Reading a nanobody interface with SulA

The target is the cell division inhibitor SulA from Simiduia, possibly one domain of it: MNIAAHTHNQPLARKAPAVERCRSTRLTELVVPNAEQHTLLLPMLQYLSNQHKDRWVTIISDKAVSQRWLKEQGVNVNTIRVIQAQHVNDALWMTWEAVANGTSHTVIAELGVQTQTVIRELEQAADEGDCRVVLVRSR

The starting design is a nanobody: QVQLVESGGGLVQAGGSLRLSCAASGFISSIRMAAWYRQAPGKEREWVAAIRFSSGTTKYADSVKGRFTISRDNAKNTVYLQMNSLKPEDTAVYYCYVLADNSYWGQGTQVTVSA

The two are predicted to dock like this:
């Protein structure tokens, strides 16, 4: 499975010059098997944790995420922060805040299935914060 | 236990205005964001508006954009919803949501818009 394979990168600018920013290129949705989400994301975390050491990779999940286990797997945990939400609704608003505030270059969030309206709002927030958003869910 | 208390609901004719307020019964430190939701009889609760407390950035559901305005008063830890050009379709119980270290929900205030 290619973790970064579902990136929408077709700019509207070729047909409609009024659209100078393709906001869909900042948000990727990954659908991964339930019990293996963190393991399947590991190569992505290894890569991202070493890309831009001046801003965070932020992981937002309603599940516990072991930073010790990530370190044992070769992730640079000094550039990773984990925010555990008690409820998926709280995770949504935490993601909105983290994406928009400019402190993260990438936010990885487990939000479940979300409406197109929510996806659009997160894309707008991602453009504001110059951030990439990876939404992870299971099938 | 801290509770959110909504006020300002009531009965209004279509085209009218109402201003809802949401305040905590006790102290909530470091509010990150707040939102308003609503639920009409027989329907699921739906999001209406949200505001980030640090920046004041706002977002709105399409059904209320241009008519409703969410705002906050950081000194009073109070959230407001100004509702203008009200329609019968806006009739619902309105709930306040606040996210800080914990999440909080209000008990709701009824808004009824008559034709």
């Amino acid at each position: 499975m290619n973790i970064a394979a579902h990136t929408h990168n077709q700019p509207l600018a070729r047909k409609a010059p009024a659209v100078e920013r393709c906001r869909s290129t900042r948000l990727t949705e990954l659908v991964v098997p339930n019990a293996e989400q963190h393991t399947l994301l590991l190569p992505m975390l290894q890569y991202l944790s070493n890309q831009h050491k001046d801003r965070w990779v932020t992981i937002i999940s309603d599940k516990a995420v072991s930073q010790r286990w990530l370190k044992e797997q070769g992730v640079n945990v000094n550039t990773i922060r984990v925010i555990q939400a008690q409820h998926v609704n709280d995770a949504l608003w935490m993601t909105w805040e983290a994406v928009a505030n400019g402190t993260s270059h990438t936010v990885i969030a487990e939000l479940g299935v979300q409406t197109q309206t929510v996806i659009r709002e997160l894309e707008q927030a991602a453009d504001e914060g110059d951030c990439r958003v990876v939404l992870v869910r299971s099938r | 236990q801290v509770q959110l208390v909504e006020s300002g609901g009531g009965l209004v004719q279509a085209g009218g205005s109402l201003r809802l307020s949401c305040a905590a019964s006790g102290f909530i430190s470091s509010i990150r964001m707040a939102a308003w939701y609503r639920q009409a009889p027989g329907k699921e609760r739906e999001w209406v508006a949200a505001i980030r407390f640090s920046s004041g950035t706002t977002k709105y559901a399409d059904s209320v954009k241009g008519r409703f305005t969410i705002s906050r008063d950081n000194a009073k830890n109070t959230v407001y919803l100004q509702m203008n050009s009200l329609k019968p379709e806006d009739t619902a119980v309105y709930y306040c949501y606040v996210l800080a270290d914990n999440s909080y929900w209000g008990q709701g205030t009824q808004v009824t818009v008559s034709a």

Numbering is sequential along each chain, without an antibody scheme. All structures and binding effects here are computed predictions rather than measurements.

The nanobody sits against a mostly helical surface. Its M33, W47, A50, Y97 and L99 gather around target W93, while M33, A50, R52 and K59 meet target W96. Binder Y97 and S103 hydrogen-bond to target D90, and binder R52 and K59 form salt bridges with target E97 and E121, respectively. Each variant alters the nanobody and is compared with the best design so far.

What follows from S30→D in CDR1 and N102→D in CDR3, where neither original residue has a steady target contact?

Result: The variant is predicted to bind better, and both replacements are kept. D30 has no steady contact and D102 only grazes target Q86, so the contacts explain little and neither can be credited alone.

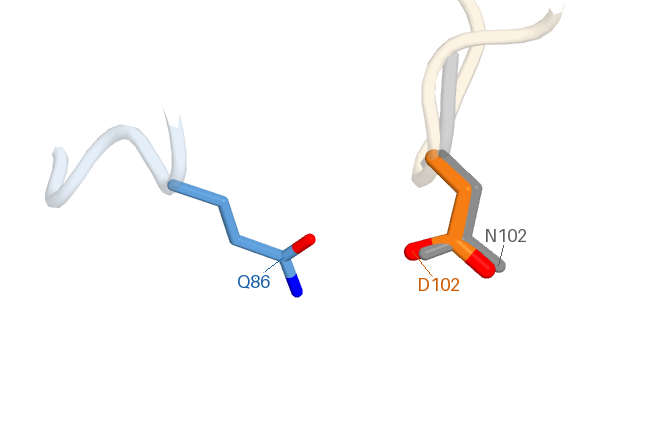
N102→D near target Q86, with the old side chain gray, the new one orange and the target blue. The close-ups each come from a single predicted structure, whose polar contacts are dashed; the text counts only contacts that most of the models share.

T57 in CDR2 brushes target W96 and E128. What does T57→S do?

Result: The prediction is essentially unchanged, and T57 stays. Serine still brushes W96, suggesting that threonine's methyl group matters little here.

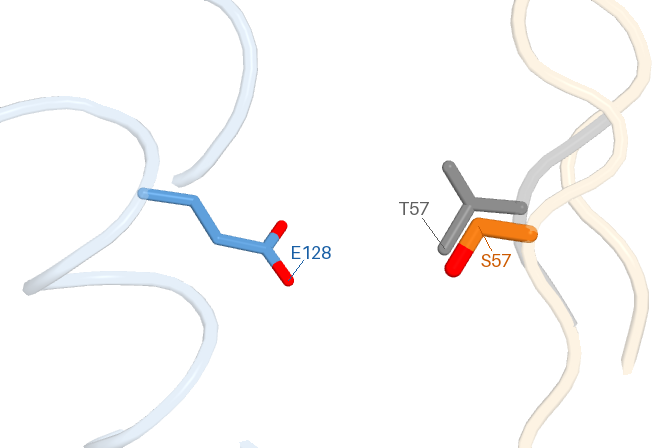
T57→S with target E128.

A35 in CDR1 lightly touches target W93. How does A35→V fare?

Result: It comes out behind in the prediction. Valine packs against W93, but binder Y37 loses its hydrogen bond to target N89, and binder D62 its salt bridge to target R120. The added bulk may shift the fit in this background.

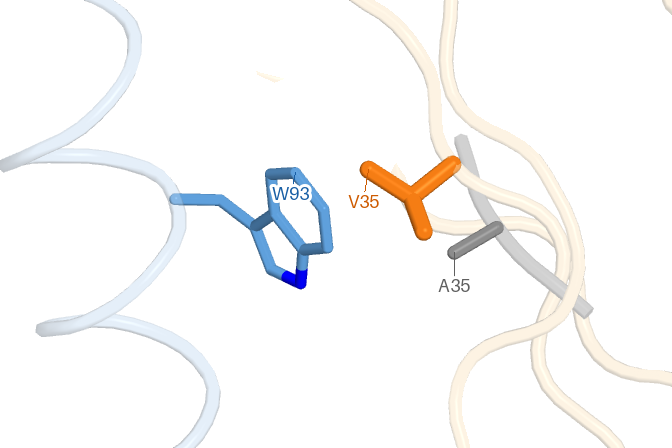
A35→V with target W93.

What about A35→Y together with Y97→F, given that Y97 in CDR3 hydrogen-bonds to target D90 and lies against target W93?

Result: The modelled interface deteriorates sharply, with no reliable pose. Tyrosine may crowd position 35, and phenylalanine lacks the hydroxyl for D90, but their effects cannot be separated.

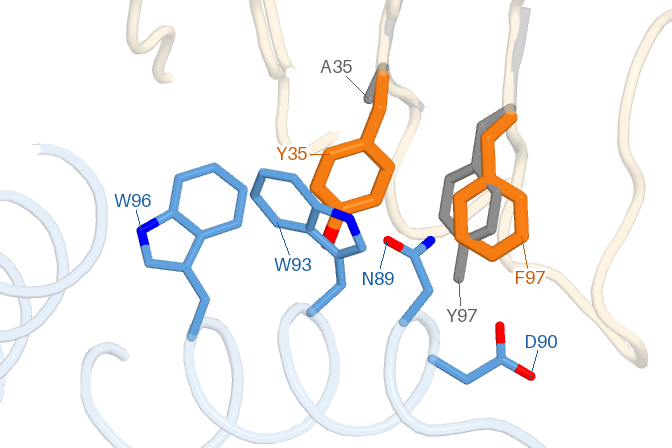
A35→Y and Y97→F overlaid on the earlier pose, with target N89, D90, W93 and W96.

M33 in CDR1 rests against target W93 and W96. What happens with M33→I?

Result: The modelled interface improves, and I33 is carried forward. Isoleucine meets both tryptophans, perhaps fitting them better as a stiffer, branched side chain. Binder W105 now packs against target N89, while binder Y37 loses its bond to it.

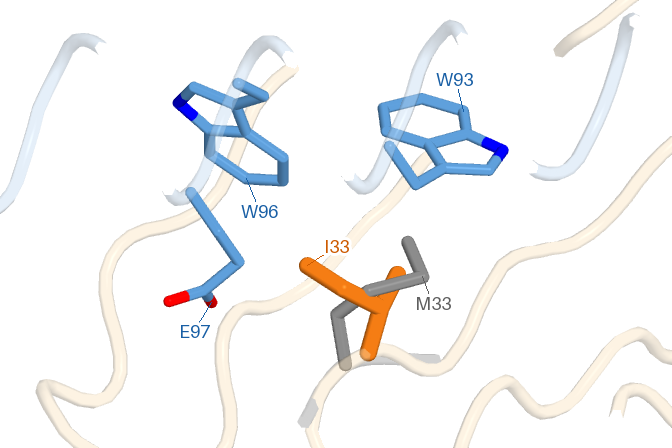
M33→I with target W93, W96 and E97.

L99 in CDR3 lies against target D90, W93 and M94. What is the effect of L99→V?

Result: The variant is predicted to bind far worse and has no dependable placement. Valine is also hydrophobic, but probably too short to fill this space.

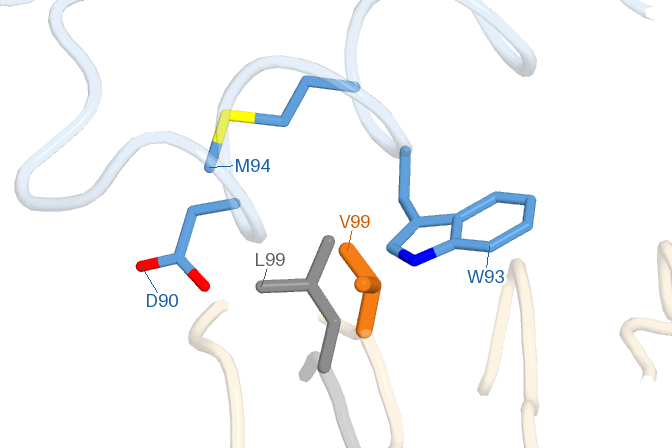
L99→V with target D90, W93 and M94.

I51 in CDR2 only grazes target W96. Where does I51→W lead?

Result: Predicted binding is worse. The tryptophan finds no steady target contact, and its bulk may instead disturb the nanobody's own packing.

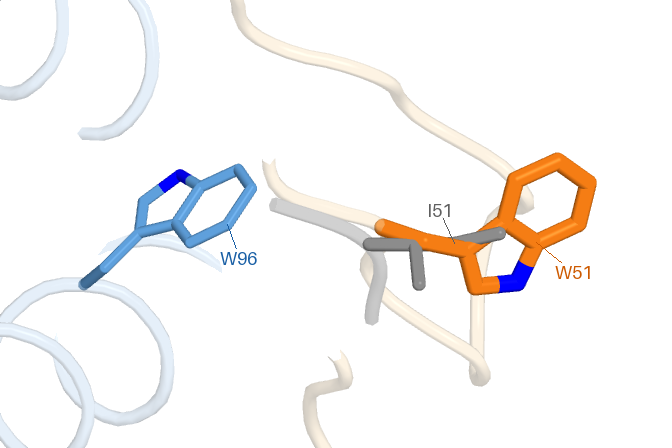
I51→W with target W96.

How does Y97→T affect the position that bonds to target D90 and packs against target W93?

Result: It falls far behind in the prediction, without a trustworthy pose. Threonine keeps a hydroxyl but presumably lacks the reach for D90 and the ring surface for W93.

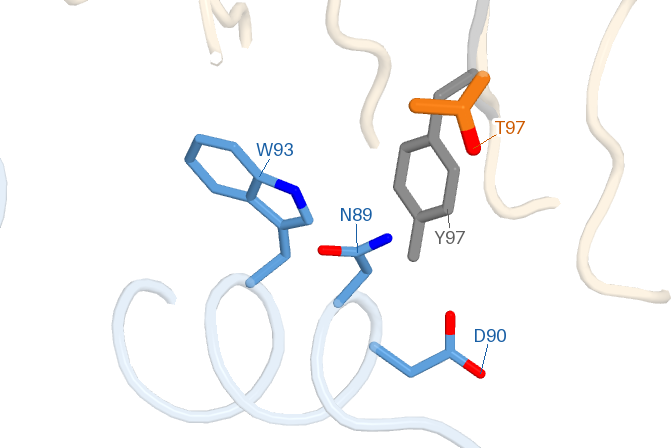
Y97→T overlaid on the earlier pose, with target N89, D90 and W93.

S103 in CDR3 hydrogen-bonds to target D90. What comes of S103→Q?

Result: Modelled binding is much worse, and no pose is convincing. Glutamine can donate hydrogen bonds but may be too long for this spot.

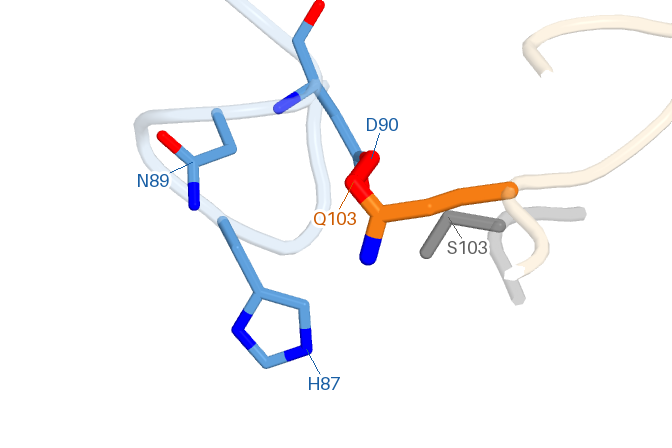
S103→Q with target H87, N89 and D90.

K59 in CDR2 packs against target W96 and forms a salt bridge with target E121. What if K59→G is combined with S103→A, at the serine bonded to target D90?

Result: The modelled interface deteriorates greatly, leaving the pose uncertain. Neither new residue can make a side-chain hydrogen bond, and either loss could be responsible.

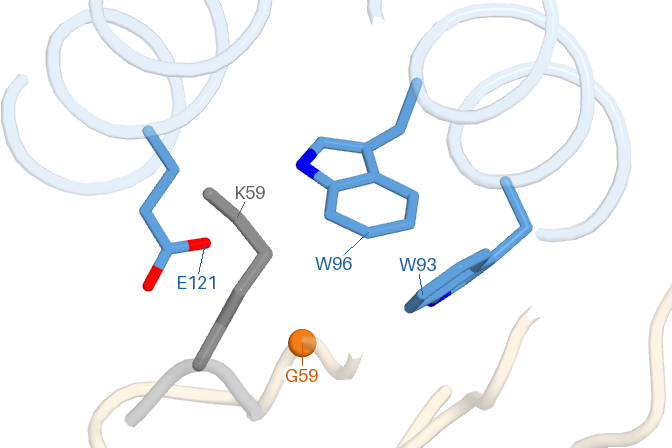
K59→G with target W93, W96 and E121.

A35 now packs against target W93, as does L99, which also meets target D90 and M94. How do A35→W and L99→F fare together?

Result: The pair is predicted to bind far worse, with no reliable pose. The added rings may overcrowd W93, though neither is tested alone.

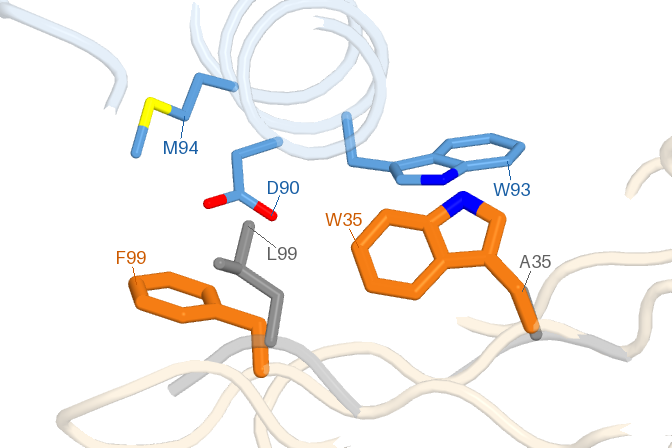
A35→W and L99→F overlaid on the earlier pose, with target D90, W93 and M94.

A50 in CDR2 sits against target W93 and W96. What does A50→W do?

Result: This variant comes out far behind in the prediction and cannot be placed with confidence. A space that suits a methyl group probably cannot hold an indole ring.

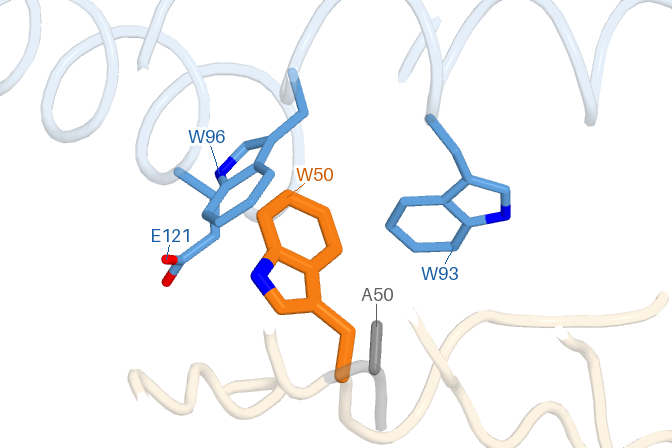
A50→W with target W93, W96 and E121.

With I33 in place, T57 just brushes target W96. What does T57→S do now?

Result: It comes out ahead in the prediction, and S57 is kept. Serine only grazes target W96 and E128. Binder R32 takes over from R52 in the salt bridge to target E97, and binder Y37 regains target N89, while other packing is lost. Any benefit seems indirect.

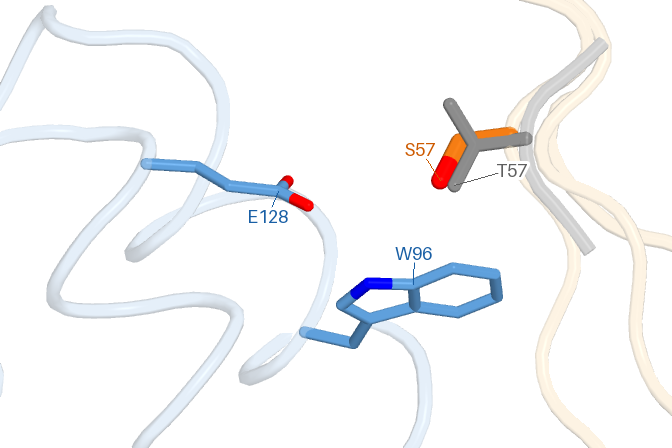
T57→S with target W96 and E128.

A35 still packs against target W93. How does A35→V fare alongside I33 and S57?

Result: The variant is predicted to bind better, so V35 is adopted. Valine packs against W93, binder R32 and I33 pack against target E97, and E97's salt bridge returns to binder R52. The earlier replacements, perhaps nearby I33 especially, may let valine fit where it previously did not.

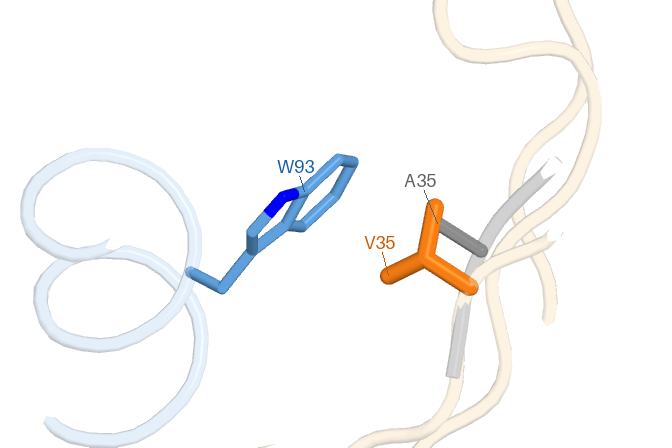
A35→V with target W93.

K59 lies against target W96 and holds target E121 through a salt bridge and a backbone hydrogen bond. What follows from K59→S?

Result: The modelled interface improves, and S59 is retained. Serine touches both residues and hydrogen-bonds to E121. Binder W47 gains packing against target T117 and V118, and binder R32 again replaces R52 at target E97. The shorter side chain may allow a closer approach.

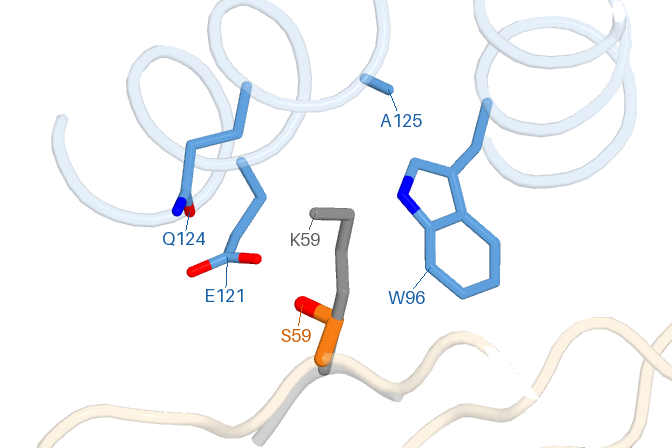
K59→S with target W96, E121, Q124 and A125.

What does S103→N do to the position hydrogen-bonded to target D90?

Result: Binding is predicted to be worse. Asparagine keeps the bond and packs against D90, but binder D102 loses a hydrogen bond to target H87, and binder W105 leaves target N89. The larger side chain may displace its neighbors.

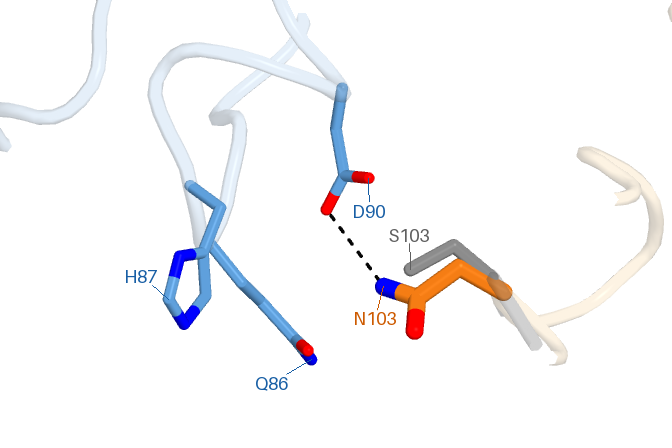
S103→N with target Q86, H87 and D90.

V35 packs against target W93. What happens on reverting it with V35→A?

Result: The modelled interface deteriorates markedly. Alanine has no steady target contact, and binder D102 and W105 lose target H87 and N89. This background appears to depend on valine filling the space.

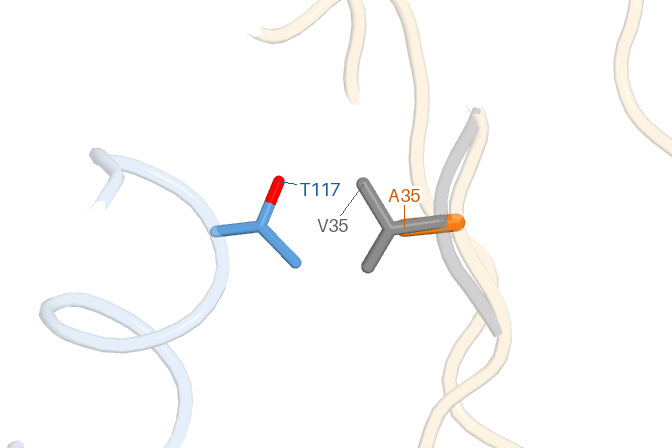
V35→A with target T117, the old binder overlaid on the new pose.

A50 remains against target W93 and W96. What is the effect of A50→V?

Result: The variant lands far behind in the prediction. Valine touches both tryptophans, but binder S59 loses target W96, and binder R32 gives up target E97 to R52. Even modest extra bulk seems to disturb the fit.

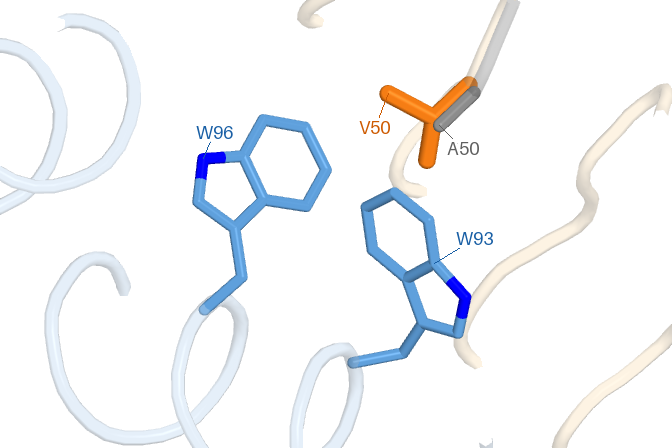
A50→V with target W93 and W96.

The best design overall carries S30→D, M33→I, A35→V, T57→S, K59→S and N102→D, and is predicted to bind far better than the start, with a confidently modelled interface: QVQLVESGGGLVQAGGSLRLSCAASGFISDIRIAVWYRQAPGKEREWVAAIRFSSGSTSYADSVKGRFTISRDNAKNTVYLQMNSLKPEDTAVYYCYVLADDSYWGQGTQVTVSA

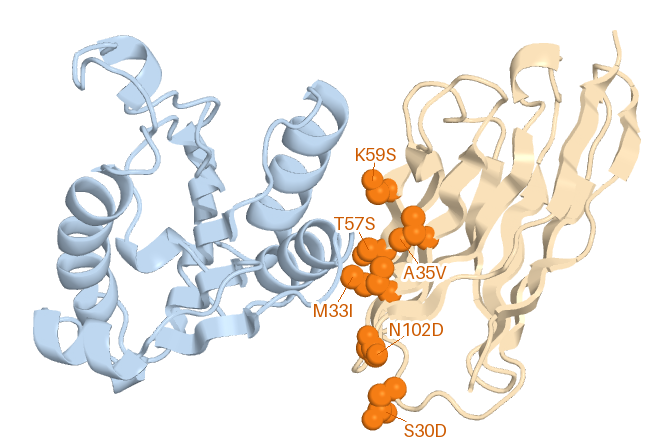
The final complex, with the target pale blue, the binder pale orange and the replaced side chains as orange spheres.

The predictions favor closely fitted hydrophobic side chains around target W93 and W96: binder I33, a small A50, leucine at 99 and, once the surroundings suit it, V35. Binder W47 extends this packing to target T117 and V118. At target D90, they favor the long aromatic donor Y97 and the short donor S103. Target E121 is served by a small polar S59 and a salt bridge from binder K65. Around the rim, binder R32, R52 and D62 pair with target E97, E128 and R120, respectively, though these pairings are not tested directly.

The predictions argue against enlarging binder positions 50, 51 or 103, shortening 97 or 99, and probably against aromatic rings at 35. They also suggest retesting modest replacements when their surroundings change.